The target is an N-acetyltransferase domain-containing protein from Staphylococcaceae.

Target sequence: MIRKATLQDLNQIEALTEEAKQLMIEDNNPQWDHRYPLKTHFKTDIEMGGLYVYDDSEIKGFIVIDQNAPDWYDALEWPIDKSNAYVIHRLVASPQYRGIAQQLMQFAMDLAESHHVQILLTDTFSQNERAQGLFKKYGFVKTGEMTSTEFPFDKGKPFYAYYKNLTE

Starting binder sequence: DEYSKYFSIETQKRVFKDITEEELEEAYKKFLDSDEFKNYKENYAESENADKFFNSAFVKFAKKQGYSEKNPYQ

Predicted complex (target, then binder):
């Protein structure tokens, strides 16, 4: 079942994140590291109400989704007005189970439809091929990119922005 | 006040750069008269996820007031 996280979920969320960081290393993807994300980032996500967990006897994944678009999205072209868009900020699925990422993505689409949101936005590091494959599987389209030397974007390669138009 | 149950100064201080408690309180008061709050109230306030939508609306408003987020990373 996908539900709102509570602060009691923090240790399991951290454990999943450490698993995801290890998988990123195996994928030659330096997007996440020892500096980011940290426990305090997830504490804030929980307190702001945007963190949801996949809970089935244990926490098997999570997604952070809200209506807060990063400022750099304003420089990009989106096919529909993004003022009420949902933004997927973080998505982690345990590699120990099948279908978790798919269920979290379906949850994001269902949540958007239930609130009449017309577009999902997200971004990922250009070398995160696993995330990009997931987005493309669910009909997301690349629309732009951003490069920055500012932490945490200081990876020497761009971040790619994606959208999914839900009016189809 | 039903809206104050979603608003936490300590949480918002972790969201924004260089914002004081006093500035957050002032921003909150202005937010209640804003288009962002009106949109939240009309479309999302009855959702079981109203806390998420309230906080997203406040962040959007505060950024229009000139405050910046600490860490807008995915």
């Amino acid at each position: 079942m996908i539900r709102k996280a509570t602060l009691q979920d923090l240790n399991q969320i951290e454990a999943l994140t450490e698993e995801a960081k290890q998988l990123m290393i195996e994928d030659n993807n330096p997007q996440w590291d020892h500096r980011y994300p940290l426990k305090t980032h997830f504490k804030t996500d929980i307190e702001m109400g945007g963190l949801y967990v996949y809970d089935d006897s244990e926490i098997k994944g999570f997604i952070v989704i809200d209506q807060n678009a990063p400022d750099w999205y304003d420089a990009l072209e989106w096919p529909i007005d993004k003022s009420n868009a949902y933004v997927i900020h973080r998505l982690v699925a345990s590699p120990q189970y099948r279908g978790i990422a798919q269920q979290l993505m379906q949850f994001a689409m269902d949540l958007a439809e239930s609130h009449h949101v017309q577009i999902l936005l997200t971004d990922t590091f250009s070398q995160n091929e696993r995330a990009q494959g997931l987005f493309k599987k669910y009909g997301f389209v690349k629309t732009g990119e951003m490069t920055s030397t500012e932490f945490p974007f200081d990876k020497g390669k761009p971040f790619y922005a994606y959208y999914k138009n839900l009016t189809e | 006040d039903e809206y104050s149950k979603y608003f936490s100064i300590e949480t918002q201080k972790r969201v924004f750069k260089d914002i004081t408690e006093e500035e957050l309180e002032e921003a909150y008061k202005k937010f209640l008269d804003s288009d962002e709050f009106k949109n939240y109230k009309e479309n999302y306030a009855e959702s079981e996820n109203a806390d998420k939508f309230f906080n997203s609306a406040f962040v959007k408003f505060a950024k229009k007031q000139g405050y910046s987020e600490k860490n807008p990373y995915q």

Every structure described here, and every gain, loss or neutral effect, is a computational estimate rather than a measurement.

Modeling suggests that with Lys63Ile the binder loses much of its affinity for the target. In the starting design, Lys63 on helix 4 forms a salt bridge with the target's Asp71 and a hydrogen bond to the backbone of its Ala69. Isoleucine can make neither, and the mutant cannot be placed reliably on the target, so these polar links probably anchor the helix.

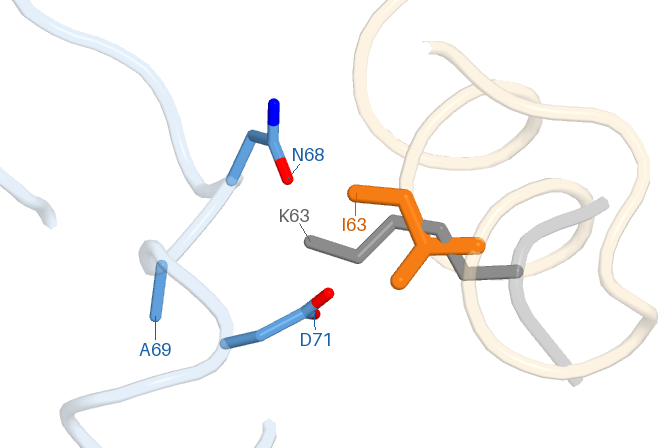
Lys63Ile laid onto the earlier design's pose, with the old side chain gray, the new one orange, and target residues Asn68, Ala69 and Asp71 blue. Dashes in these pictures mark polar contacts in a single prediction; only those that persist from model to model count as bonds in the text.

The mutant carrying Glu69Val and Asn71Ser shows better predicted binding. Both edits lie in the binder's C-terminal loop, which gives up hydrogen bonds to the target's Asn68 and His41. Val69 only grazes the target's Asp71, while Ser71 rests against its Phe153. Removing an acid near Asp71 may ease repulsion, but neither edit can be credited alone. Both are carried into the working design.

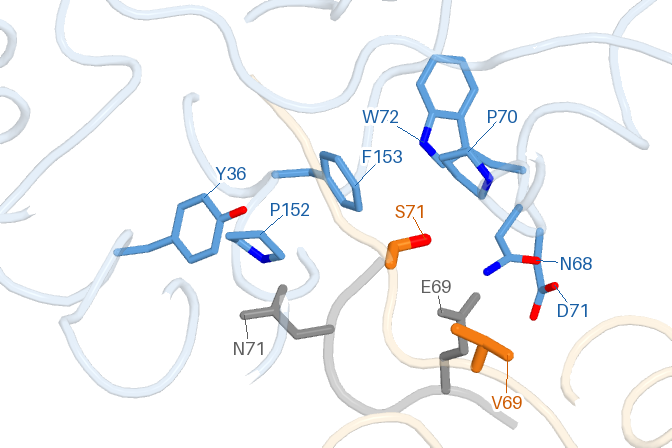
Glu69Val and Asn71Ser, with target residues including Asn68, Asp71 and Phe153.

The thing to know about Asp51Leu is that it weakens the predicted interaction. Asp51, on helix 4, pairs with the target's Lys4, whereas leucine leans on the target's Met48 and Gly49. The binder's Gln12 also loses touch with Met48. An acidic side chain seems to suit this spot near a lysine better than a hydrophobic one.

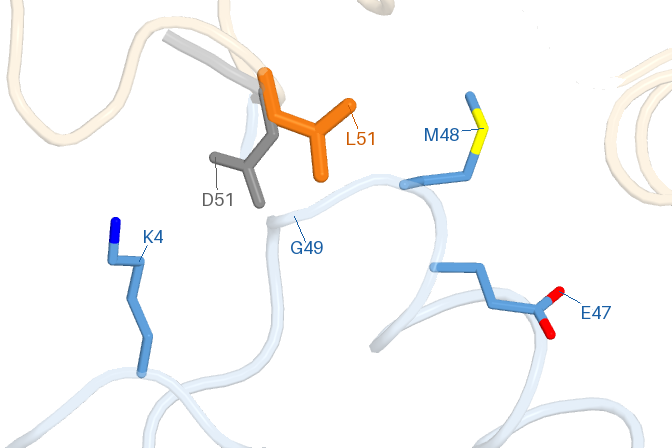
Asp51Leu, with target residues Lys4, Glu47, Met48 and Gly49.

With Val15Thr and Lys63Arg together, predicted binding deteriorates sharply relative to the working design, and no dependable complex emerges. Both edits look conservative. However, threonine puts a hydroxyl where Val15, on helix 1, meets the target's Met48, and arginine changes the shape of the charged group that reaches the target's Asp71. Either could be responsible.

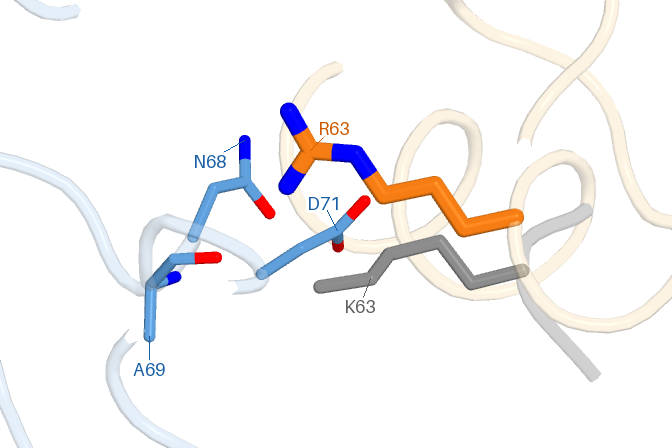
Lys63Arg laid onto the earlier design's pose, with target residues Asn68, Ala69 and Asp71.

The way I read the prediction, Val15Ala is a large loss for binding. The model finds no convincing arrangement for this mutant. Alanine lacks the two methyl groups with which valine covers the target's Met48, which suggests that this small hydrophobic contact needs the whole valine side chain.

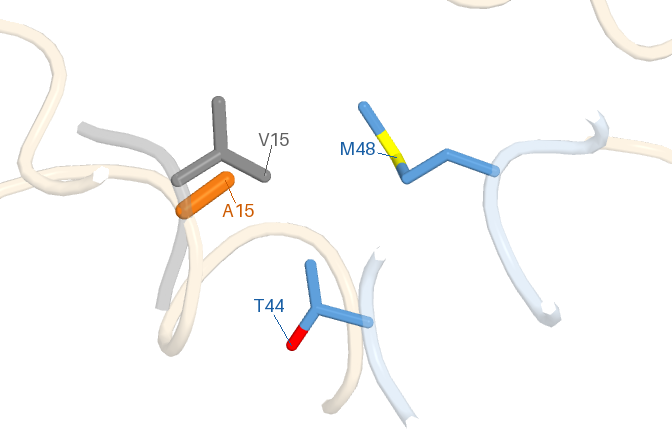
Val15Ala, with target residues Thr44 and Met48.

The computed outcome of Asn55Ser is a less stable complex. Asn55, on helix 4, lies against the target's Met48. Serine keeps that contact and adds a hydrogen bond to the methionine's backbone, but the binder's Gln12 drops its own contact with Met48. The new bond does not pay off, perhaps because the smaller side chain fills the space less well.

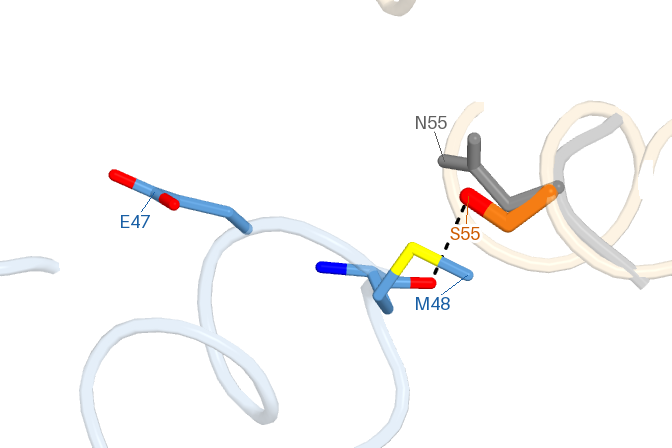
Asn55Ser, with target residues Glu47 and Met48.

Upon Tyr73Lys, the modeled binder suffers a steep fall in affinity. Tyr73, in the C-terminal loop, has no consistent partner on the target in the working design. Lysine finds a salt bridge with the target's Asp66 and lies against its His89. These added contacts do not explain the loss, though the tyrosine may help shape the loop.

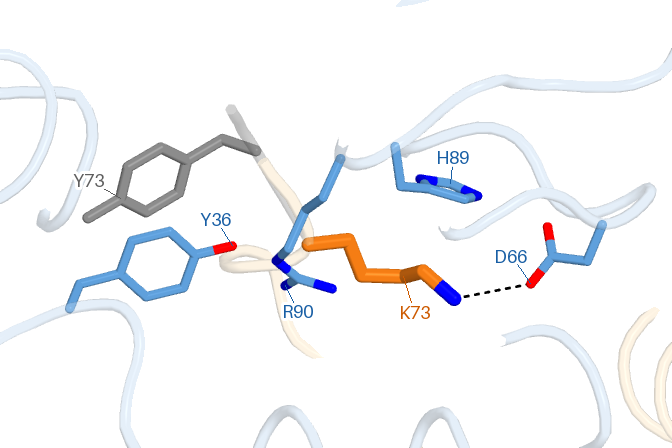
Tyr73Lys, with the old binder laid onto the new pose and target residues Tyr36, Asp66, His89 and Arg90.

The Arg14Lys mutant shows far poorer predicted binding. From helix 1, Arg14 makes a hydrogen bond to the target's Thr44 and a salt bridge with its Glu47, while sitting close to its positively charged Lys43. Lysine loses both favorable contacts and keeps the unfavorable neighbor. Arginine's longer reach and broad guanidinium group appear to matter beyond its charge.

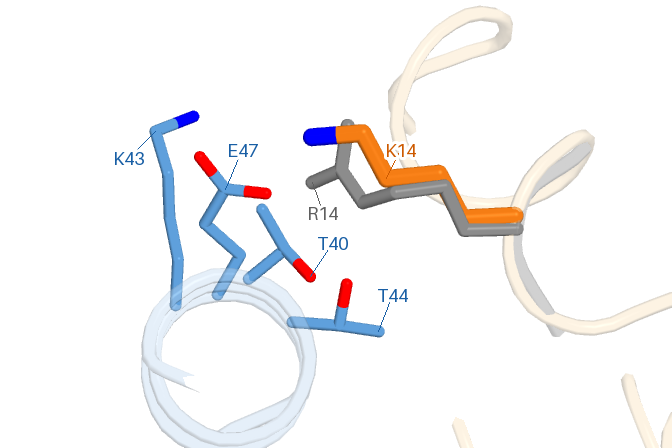
Arg14Lys, with target residues Thr40, Lys43, Thr44 and Glu47.

The point about Thr11Asp with Glu48Ala is that the pair greatly weakens the predicted interaction, leaving no trustworthy binding mode. Thr11, on helix 1, hydrogen-bonds to the target's Glu47 and nestles against that residue and Met48. The binder's Glu48, in a loop, only brushes the target's Lys4. Placing aspartate beside a glutamate is the likelier problem, although the two edits are not separated.

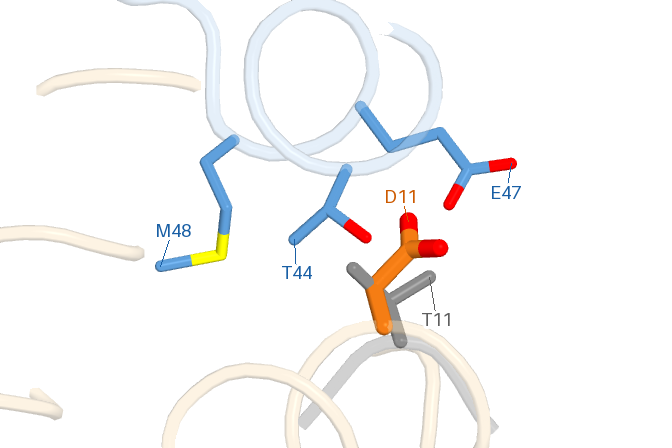
Thr11Asp laid onto the earlier design's pose, with target residues Thr44, Glu47 and Met48.

For Tyr73Leu, computed binding falls well below that of the working design. Where tyrosine has no lasting contact, leucine settles among the target's Tyr36, Pro152, Phe153 and Phe159, and its backbone hydrogen-bonds to Tyr36 and Arg90. Elsewhere, the binder's Phe53 leaves the target's Gln67. A hydrophobic residue in an aromatic patch looks attractive, and the contacts offer no clear reason for so large a drop.

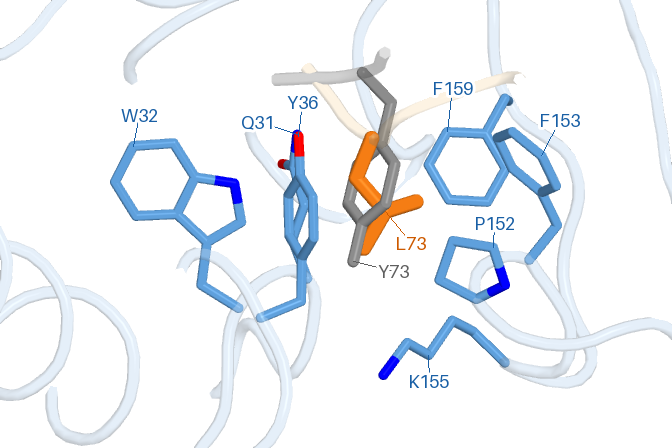
Tyr73Leu, with target residues including Tyr36, Pro152, Phe153 and Phe159.

As I see it, Arg14Ile with Tyr73Arg is a heavy predicted loss. Ile14 touches the target's Thr44 but cannot reproduce arginine's hydrogen bond or its salt bridge with Glu47. Arg73 merely skims the target's Tyr36, His89, Arg90 and Phe153. The binder's Thr11 and Gln12 also lose packing against the target's Glu47 and Met48, respectively. Both edited positions have already proved sensitive alone, so either may contribute.

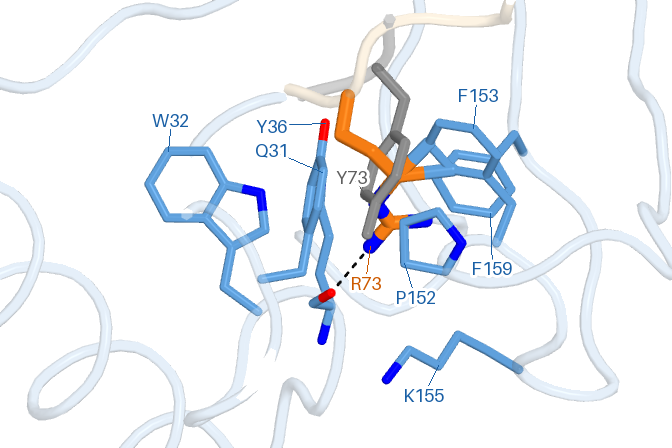
Tyr73Arg, with target residues including Tyr36, Pro152 and Phe153.

The predicted effect of Phe53His is to stabilize the complex. Phe53, on helix 4, lies against the target's Gln67 and His115. Histidine keeps both contacts and also meets the target's Tyr86, forming a hydrogen bond with it. The binder's Ser56 regains its contacts with Gln67, and its Tyr44 returns to His115. A ring that can also hydrogen-bond seems to fit this partly polar surface better than a purely hydrophobic one. His53 joins the working design.

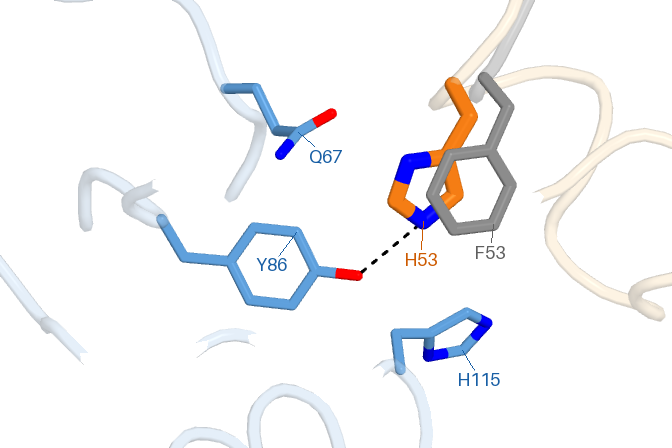
Phe53His, with target residues Gln67, Tyr86 and His115.

Modeling indicates that Arg14Ile and Asp51Ala together cost the binder a great deal of affinity. The mutant has no well-defined position on the target. The edits remove the charged groups behind two salt bridges, to the target's Glu47 and Lys4 respectively. Given the Arg14Lys result, losing the arginine could be enough, and the alanine's share is unknown.

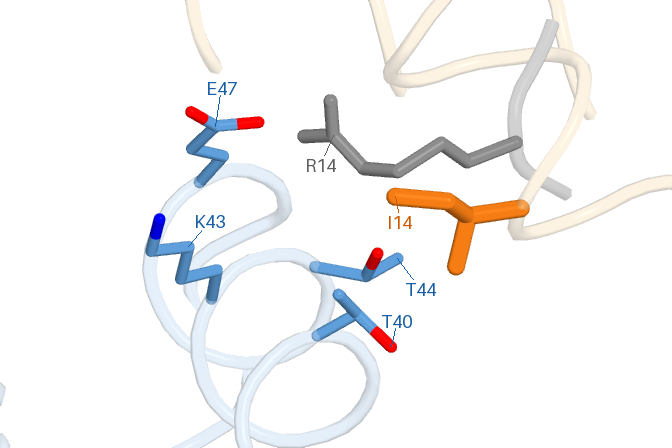
Arg14Ile, with target residues Thr40, Lys43, Thr44 and Glu47.

The Asp51Glu mutant shows essentially unchanged predicted binding. Glutamate rests against the target's Gly49 and no longer forms the salt bridge with its Lys4, so that particular pairing appears dispensable. Set beside the leucine result, this suggests that what counts is keeping an acidic, or at least polar, residue here. The working design retains Asp51.

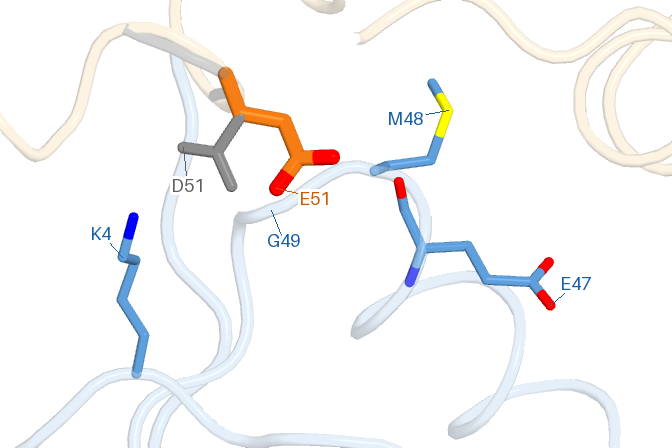
Asp51Glu, with target residues Lys4, Glu47, Met48 and Gly49.

What stands out about Tyr73Asp is that it severely weakens the modeled interaction. In the current working design, Tyr73 lies against the target's His41 and Thr44 and hydrogen-bonds to the latter. Aspartate touches only the target's Tyr36, and the binder's neighboring Ser71, Pro72 and Gln74 each lose a contact. Since basic, aliphatic and acidic replacements all fare badly, the tyrosine plausibly helps organize the whole loop.

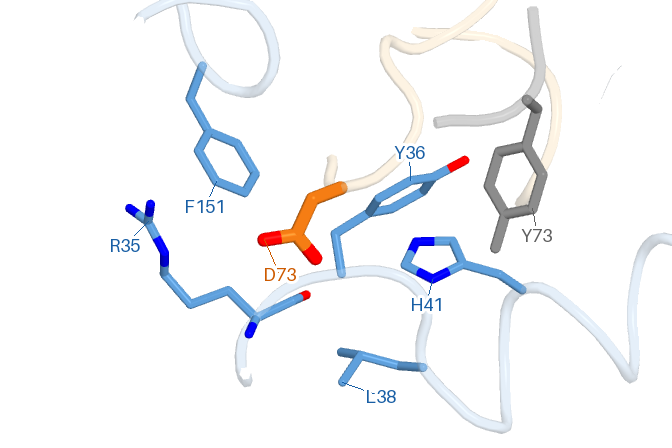
Tyr73Asp, with the old binder laid onto the new pose and target residues including Tyr36, His41 and Phe151.

With Lys52Val and Gln74Met, predicted binding stays about level with the working design. On helix 4, Val52 keeps contact with the target's Gly49, Gly50 and Asp66, but loses lysine's contact with Tyr52 and hydrogen bond to Tyr86. At the binder's C-terminus, Met74 still lies against the target's Pro70 and Asp71 and keeps a backbone bond to His89, while giving up the hydrogen bonds to Asp71. The lost bonds seem to matter little, unless the edits offset each other. Neither is carried forward.

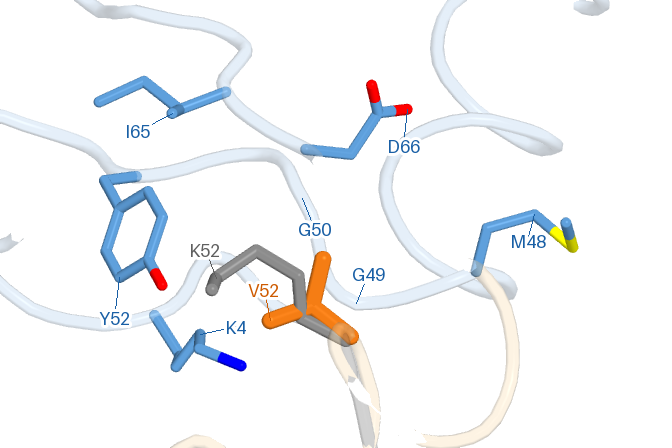
Lys52Val, with target residues including Gly49, Gly50, Tyr52 and Asp66.

To my eye, Lys63Tyr is a major loss for predicted binding. As with isoleucine, the model cannot seat the binder with any certainty. Tyrosine can donate a hydrogen bond, but it has no positive charge for the target's Asp71, and its rigid ring may be unable to follow lysine's path to the backbone of Ala69.

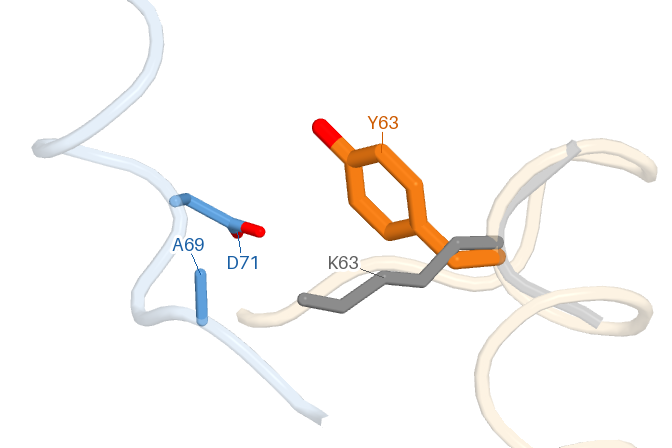
Lys63Tyr laid onto the earlier design's pose, with target residues Ala69 and Asp71.

The modeled result of Asn55Lys with Pro72Lys is a much less stable complex. Lys55 stays against the target's Met48, but its hydrogen bond moves from that residue's backbone to that of Glu47. Pro72, in the C-terminal loop, sits among the target's Tyr36, His41 and Phe151. Lys72 keeps only His41 of these and gains a salt bridge with the target's Asp45, at the price of approaching its Arg90. The binder's Tyr73 also loses its hold on His41 and Thr44. Loss of proline's rigidity may unsettle the loop, though the edit at position 55 could contribute too.

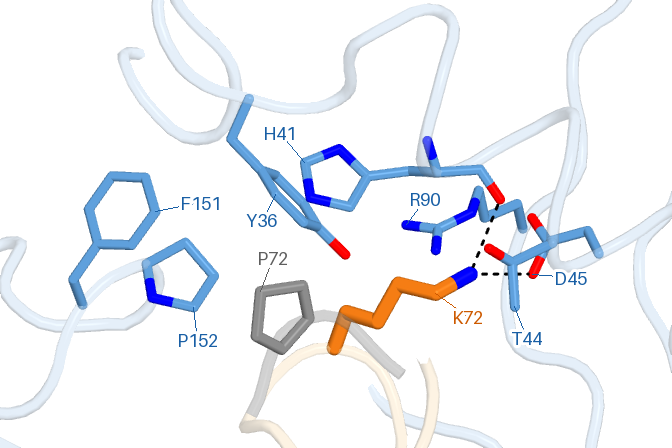
Pro72Lys, with target residues including Tyr36, His41, Asp45, Arg90 and Phe151.

The best design overall carries Phe53His, Glu69Val and Asn71Ser. Its predicted binding is far better than that of the starting design, and its interface is modeled with confidence.

Final binder sequence: DEYSKYFSIETQKRVFKDITEEELEEAYKKFLDSDEFKNYKENYAESENADKHFNSAFVKFAKKQGYSVKSPYQ

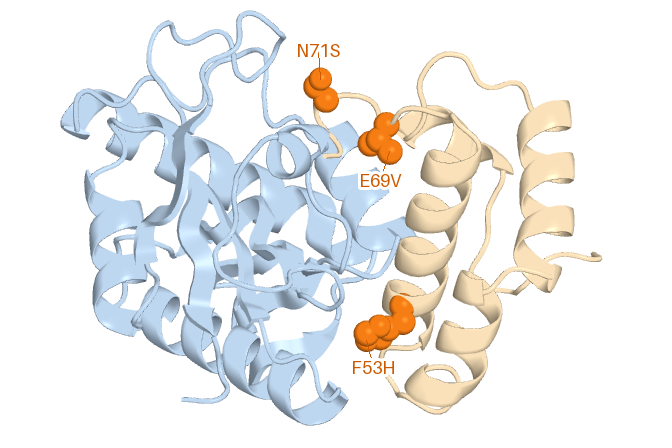
The whole final complex, with the target pale blue, the binder pale orange, and the side chains that differ from the start as orange spheres.

The predictions favor a binder that holds this target with two helices and a loop. On helix 1, they favor arginine at position 14 for the target's Thr44 and Glu47, and valine at 15 against its Met48. Threonine at 11 is also worth keeping, though it was changed only as part of a pair.

On helix 4, they favor lysine at 63 for the target's Asp71 and the backbone of Ala69, and histidine at 53 for its Gln67, Tyr86 and His115. Asparagine is preferred to serine at 55, and either acid serves at 51. In the C-terminal loop, the favored combination is Val69 with Ser71, followed by Pro72 and Tyr73, with the evidence clearest for the tyrosine. Binder positions 52 and 74 appear more forgiving.

The predictions argue against shrinking the binder's side chains around the target's Met48, putting leucine at 51, replacing Lys63 with an uncharged residue, or treating lysine as a substitute for Arg14. They also discourage trading Tyr73 for a residue that merely makes more contacts, since added contacts there come with much weaker predicted binding.